Side-chain changes in a nanobody against a DUF7336 protein

The target is a DUF7336 domain-containing protein from Bacillota.

Target sequence: MKIYALYHIYDDIVEEITYKQIKRIGYFKTKEECRDIIKIFKTYVGFRDYPESCFKIFEYEVGKEYWRKEFLP

Starting nanobody, numbered sequentially along the chain: EVQLVESGGGLVQAGGSLRLSCAASGFTFSNYAMYWYRQAPGKQRVVVASIEDDDYTLYSNSVKGRFTISRDNAKNTVYLQMNSLKPEDTAVYYCARDDFIGGIEIEHWGQGTQVTVSS

This is the structural model for those sequences.
Amino acid sequence: MKIYALYHIYDDIVEEITYKQIKRIGYFKTKEECRDIIKIFKTYVGFRDYPESCFKIFEYEVGKEYWRKEFLP
Amino acid sequence: EVQLVESGGGLVQAGGSLRLSCAASGFTFSNYAMYWYRQAPGKQRVVVASIEDDDYTLYSNSVKGRFTISRDNAKNTVYLQMNSLKPEDTAVYYCARDDFIGGIEIEHWGQGTQVTVSS
Repeated sequence: MKIYALYHIYDDIVEEITYKQIKRIGYFKTKEECRDIIKIFKTYVGFRDYPESCFKIFEYEVGKEYWRKEFLP
Repeated sequence: EVQLVESGGGLVQAGGSLRLSCAASGFTFSNYAMYWYRQAPGKQRVVVASIEDDDYTLYSNSVKGRFTISRDNAKNTVYLQMNSLKPEDTAVYYCARDDFIGGIEIEHWGQGTQVTVSS
């Protein structure tokens, strides 16, 4: 079973330091549900002044381990 | 290894058009969303367009109606058709693949291609 995570992600710069701002909006059963939520959230304060492509959809399989080589210390 | 190589940038007069290409290798291209970002001189890098693996597209308001993102999965290539270019579109344009696993965003970027729009 697949699940879709909807995030809003952008880089913010404060005094020459870049901070990645990440907001997890929710988990949904389909990409279409994610897209429906984007249509609503893109009008909200905190989202509406950013490019729509800051909304990002990531697919995960329920029960799968997501260990990757790049996560090793 | 993930590699992204942008091309097609150049100097163009305002009102003109350019088509950028991004050749991808080292991963199953058809499984990933792809992004175009741009970075203007003295500004932060910002996303301007995205395309999902099923061709669903999103655009920033500043480029909507003028830019068109597309992909060709047979050629492992993503494109940005830029029409009605304005001096404010002057930037280095980057192709990107973005992953989010285990609460960590992993970004893969190309070298960038310069677009300069003269008035």

All structures here are computed, so read every effect on binding as a prediction rather than a measurement.

Round 1. The binder's F100 lies in CDR3, and its contacts are unknown because the starting design cannot be placed reliably on the target. Does F100M make binding tighter or looser?

Result: Tighter, by prediction, and this variant becomes the working design. M100 rests against target Y7 and F58, with a backbone hydrogen bond to target Y60. A flexible methionine may fit these aromatic strand residues better than a rigid ring does.

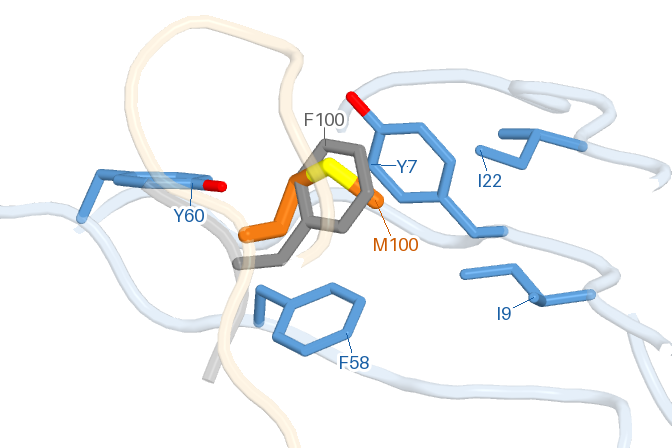
F100M beside target Y7, F58 and Y60, with the old side chain gray, the new one orange and target residues blue. In every panel, a dashed line is a polar contact in that particular model; the discussion ignores those that don't recur across predictions.

Round 2. In CDR1, the binder's Y35 lies against target K56. Does Y35E damage the interface?

Result: Yes, predicted binding suffers badly, and Y35 stays. The variant has no dependable modelled position, so its contacts cannot be read. Although glutamate could pair with lysine, this site probably needs the broad packing surface of the ring.

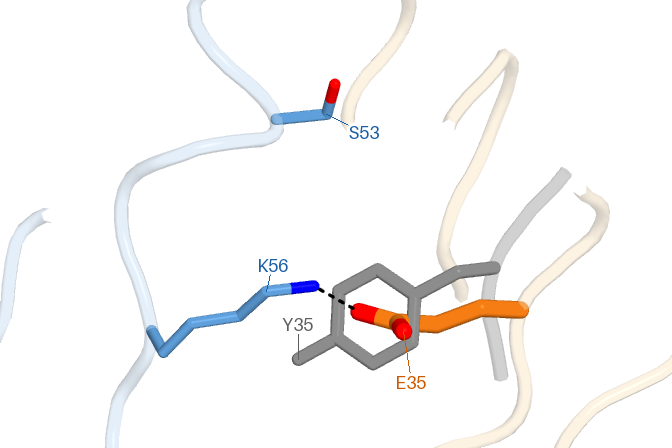
Y35E with target S53 and K56.

Round 3. The binder's D53, in CDR2, forms a salt bridge with target K31 and sits near the like charge of target E59. What is the effect of D53E?

Result: Strongly negative in the prediction, so D53 stays. No reliable complex emerges. The charge is unchanged, which suggests that the extra length misplaces the carboxylate relative to target K31 or E59.

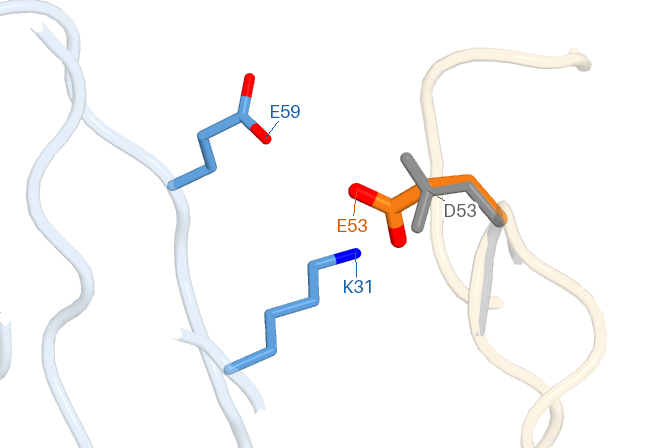
D53E laid onto the earlier design's pose, with target K31 and E59.

Round 4. In CDR3, the binder's D98 makes a salt bridge with target K56. Does the D98E variant bind more tightly or more loosely than the working design?

Result: More tightly, as modelled, and the change is kept. E98 retains the bridge and also packs against that lysine, probably thanks to its longer reach. The gain comes even though binder E105 loses its own bridge to target K56 and binder D54 now lies near the like-charged target E32.

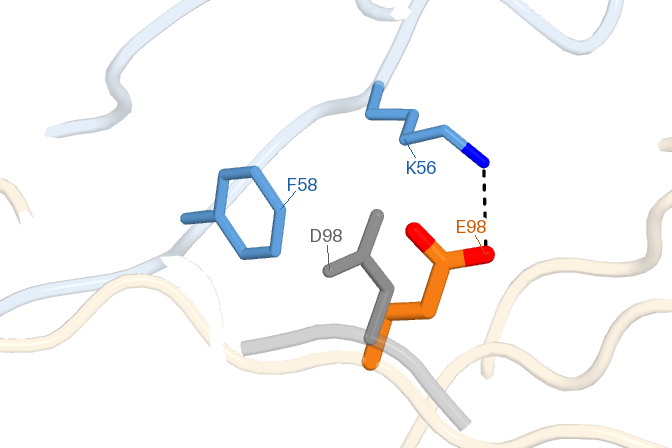
D98E with target K56 and F58.

Round 5. The binder's E52, in CDR2, pairs with the positive charge of target K31. Does E52D harm the interface?

Result: No, binding is expected to hold, and the working design keeps E52. D52 packs against target K31 and bridges to both K31 and R35, while binder D54 is no longer close to target E32. These apparent gains bring no clear benefit, so either acid seems adequate.

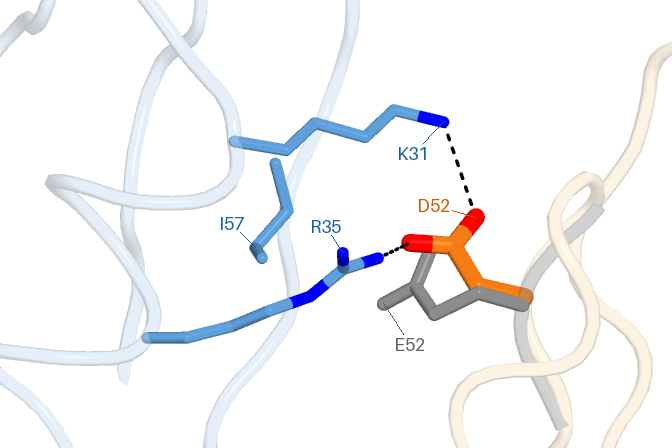
E52D with target K31, R35 and I57.

Round 6. The binder's Y56, in CDR2, leans on target R35. Its E105, in CDR3, touches target I9 and K20 and forms a salt bridge with the latter. What does Y56F/E105L do to binding?

Result: The predicted effect is positive, and both changes join the working design. F56 still leans on target R35. L105 gives up the bridge but touches target I9, K20 and I22, and binder I101 gains contact with target F71. Leucine plausibly suits the isoleucines and the lysine's hydrocarbon stem, though this round cannot credit either change alone.

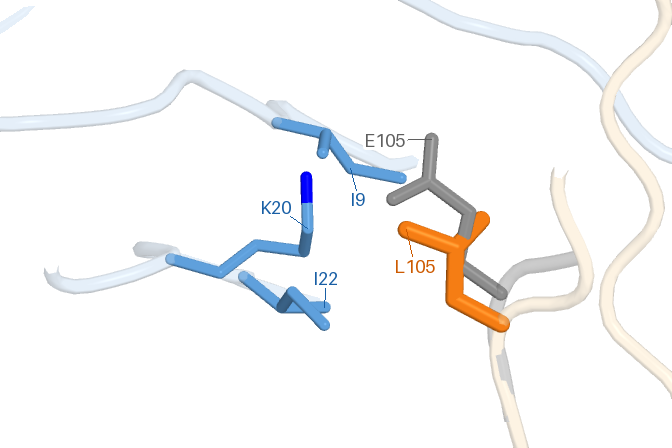
E105L with target I9, K20 and I22.

Round 7. The binder's L105 now covers target I9, K20 and I22. Does L105P tighten or loosen binding?

Result: Neither; the variant is predicted to bind about as well, and L105 stays. Proline keeps target K20 and I22 but misses I9, and binder I101 leaves target F71. Those lost contacts appear dispensable.

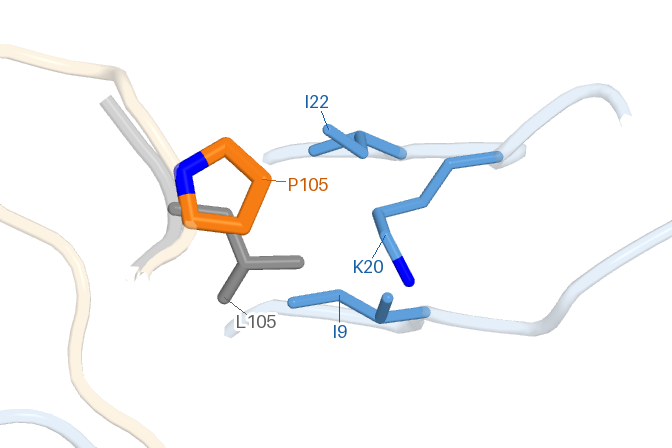
L105P with target I9, K20 and I22.

Round 8. In CDR2, the binder's L58 packs against target E52 and S53 and makes a backbone hydrogen bond to that serine. Does L58T damage the interface?

Result: No, modelled binding holds, and L58 stays. T58 touches target E52, keeps the backbone bond and adds a hydrogen bond to target S53. Elsewhere, binder S50 loses a hydrogen bond to target S53, binder K64 its bridge to target E52, and binder I101 its contact with target F71. Gains and losses may cancel.

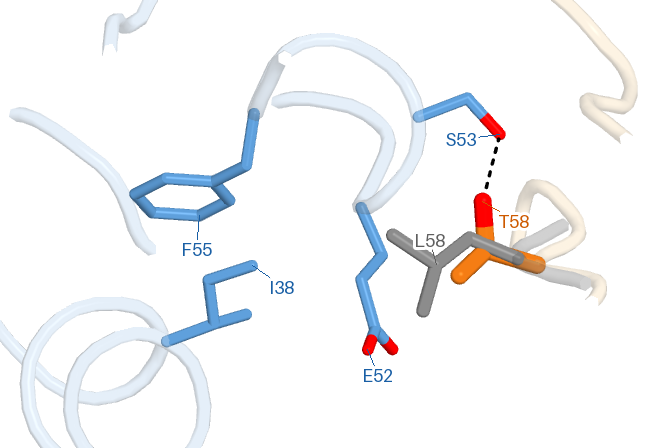
L58T with target E52 and S53.

Round 9. The same binder leucine, lying against target E52 and S53, becomes a small polar residue. What is the effect of L58S?

Result: Neutral, as computed, and the working design is unchanged. S58 retains only the backbone hydrogen bond to target S53. Leucine, threonine and serine all share this bond, suggesting that the main chain matters more here than the side chain.

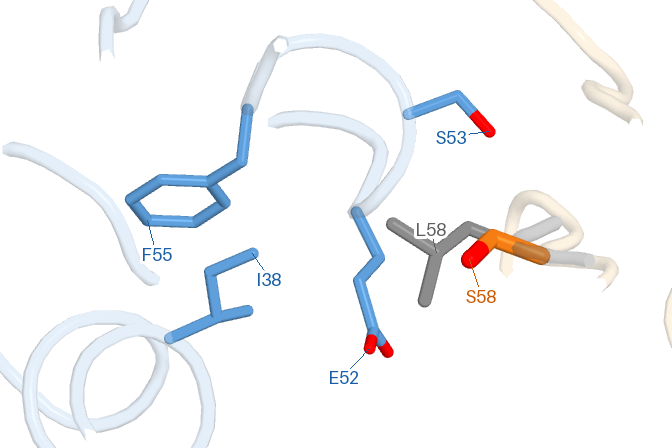
L58S with target E52 and S53.

Round 10. The binder's D99, in CDR3, only grazes target F58. Is binding tighter or looser with D99Y?

Result: Looser, by prediction, so D99 stays. Y99 packs against target F71 and hydrogen bonds to its backbone. Next door, binder M100 gains packing with target Y60 but loses its backbone hydrogen bond there. Accommodating the large ring may cost a bond worth more than the added contacts.

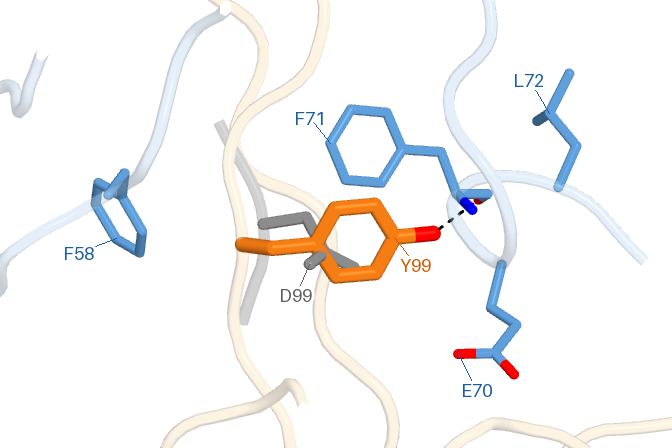
D99Y with target F58, E70, F71 and L72.

Round 11. The binder's D53 bridges to target K31, and its L105 contacts target I9, K20 and I22. Does D53T/L105A hurt the interface?

Result: Yes, binding is expected to suffer, and neither change is kept. T53 offers target K31 a hydrogen bond in place of the salt bridge. A105 reaches only target K20, although binder M100 picks up target I22. The lost charge, the reduced nonpolar surface or both could be responsible.

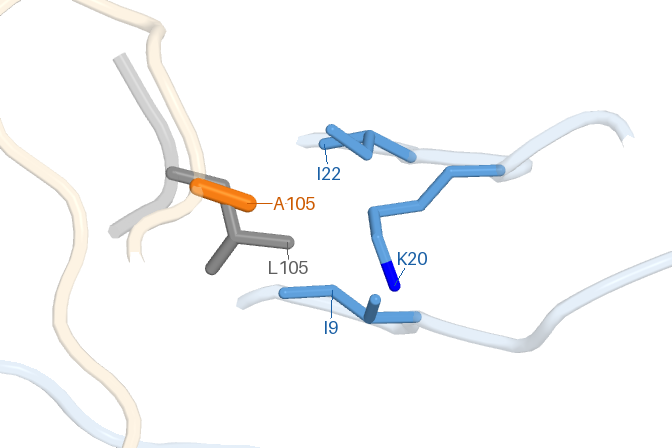
L105A with target I9, K20 and I22.

Round 12. The binder's D99 still makes only glancing contact with target F58. What is the effect of D99E?

Result: Neutral in the prediction, and D99 stays. E99 likewise just brushes target F58. Binder I101 gains contact with target R68, and binder I104 with target F71, to no clear advantage. A side chain so little engaged probably has room for modest lengthening.

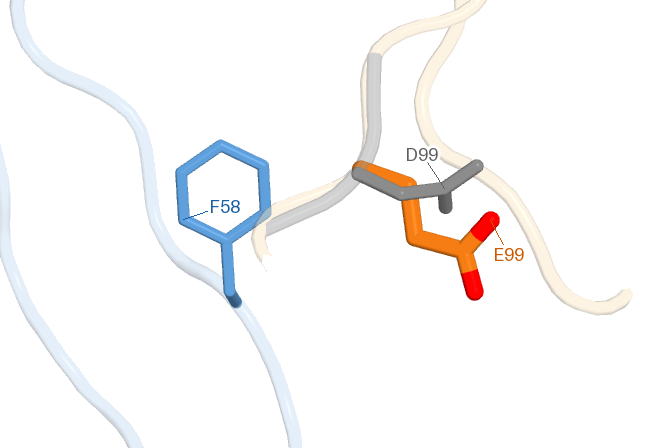
D99E with target F58.

Round 13. The binder's L105 sits on target I9, K20 and I22. Does the shorter, branched side chain of L105V give tighter or looser binding?

Result: Neither; computed binding is about the same, and L105 stays. Valine reaches the same residues, while binder E52 gains target I57 and binder V47 loses target C54. Leucine, proline and valine all touch target K20 and I22, so a medium-sized nonpolar group seems sufficient.

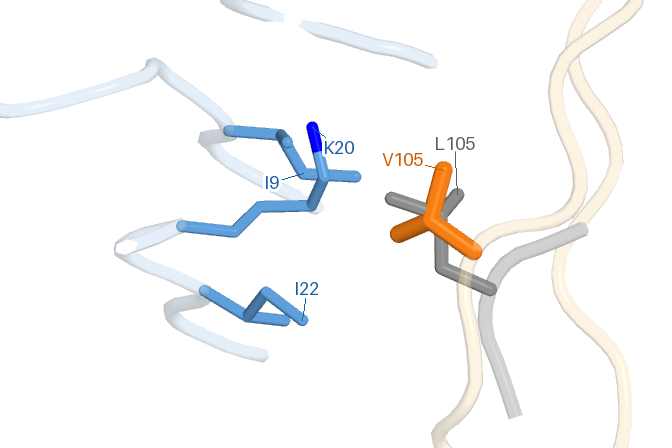
L105V with target I9, K20 and I22.

Round 14. The binder's E98 both packs against target K56 and pairs with its charge. Does E98D weaken the interface?

Result: Yes, predicted binding suffers, and E98 stays. D98 keeps the salt bridge but packs against target F58 instead of K56. This agrees with round 4 and suggests that lying along the lysine adds something beyond charge pairing.

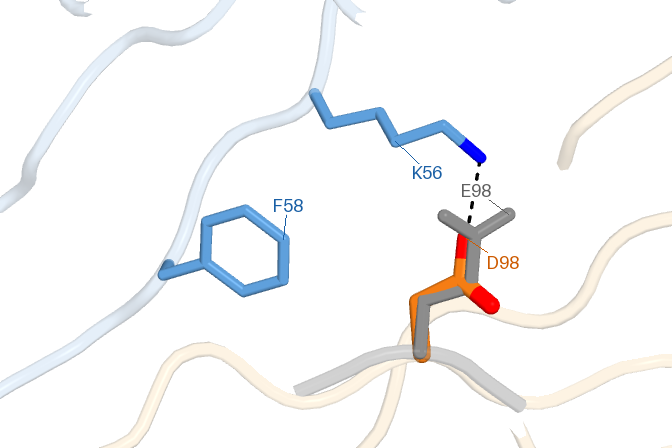
E98D with target K56 and F58.

Round 15. The binder's F56 rests on target R35, while its E98 packs against and bridges to target K56. What is the effect of F56Y/E98L?

Result: Negative, as modelled, and both changes are dropped. Y56 keeps the contact with target R35. L98 touches target K56 and F58 but cannot form a salt bridge, and binder E107 gains packing with target K20. The missing bridge is the likelier cause, though the paired changes leave that unproven.

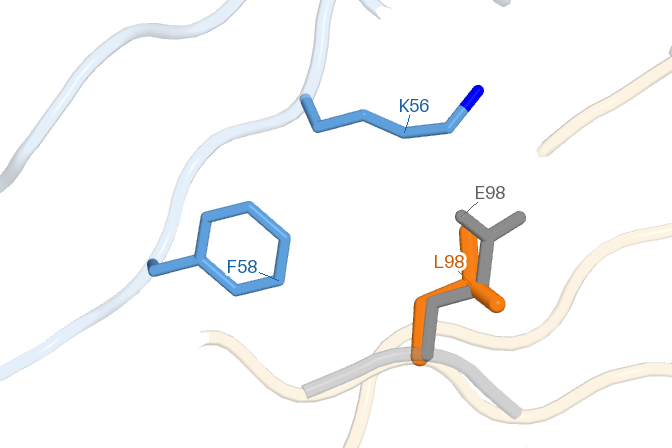
E98L with target K56 and F58.

Round 16. In CDR2, the binder's D54 forms a salt bridge with target R35. Does the D54S variant bind more tightly or more loosely?

Result: More loosely, by prediction, so D54 stays. Serine hydrogen bonds to target R35, but a neutral hydroxyl probably cannot replace the attraction between a carboxylate and arginine.

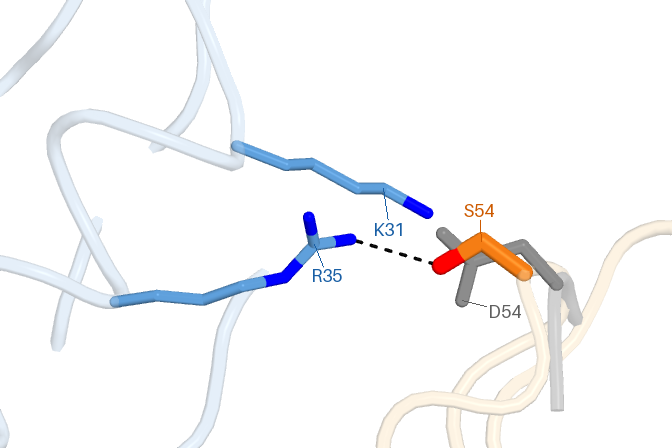
D54S with target K31 and R35.

The best design overall is the working design from round 6, carrying Y56F/D98E/F100M/E105L. It is predicted to bind far better than the start, with moderate confidence in its modelled interface.

Final sequence: EVQLVESGGGLVQAGGSLRLSCAASGFTFSNYAMYWYRQAPGKQRVVVASIEDDDFTLYSNSVKGRFTISRDNAKNTVYLQMNSLKPEDTAVYYCAREDMIGGILIEHWGQGTQVTVSS

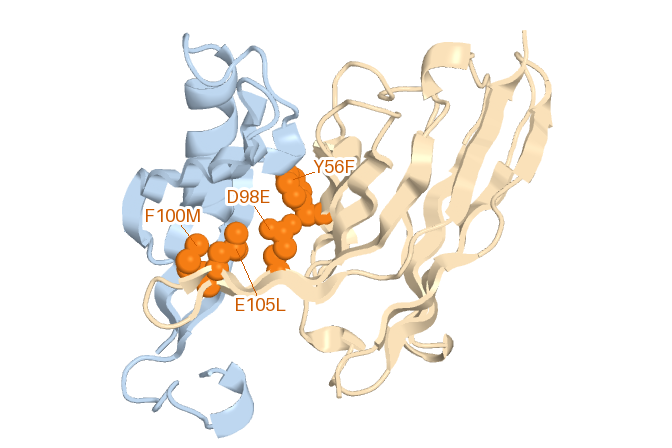
The whole final complex, with the target pale blue, the binder pale orange and the side chains that differ from the start as orange spheres.

The predictions favor a binder that meets the target's helical K31 and R35 with acids in CDR2: glutamate or aspartate at 52, and aspartate at 53 and 54. An aromatic ring at binder position 56 lies against the same arginine. Target K56 is best served by tyrosine at binder position 35 and glutamate at 98, which together supply packing and charge.

Against the target's strands, the predictions favor methionine at binder position 100, touching target Y7 and F58 with its backbone bond to Y60 intact. Leucine, valine or proline at 105 suits target K20 and I22. Binder position 58 tolerates smaller side chains that keep its backbone bond to target S53, and position 99 accepts either acid.

The binder changes to avoid most are glutamate at 35 or 53. The predictions also disfavor serine at 54, aspartate at 98 and tyrosine at 99. Removing the charge at 53 or 98 and shrinking 105 to alanine look unfavorable too, though that evidence comes only from paired changes.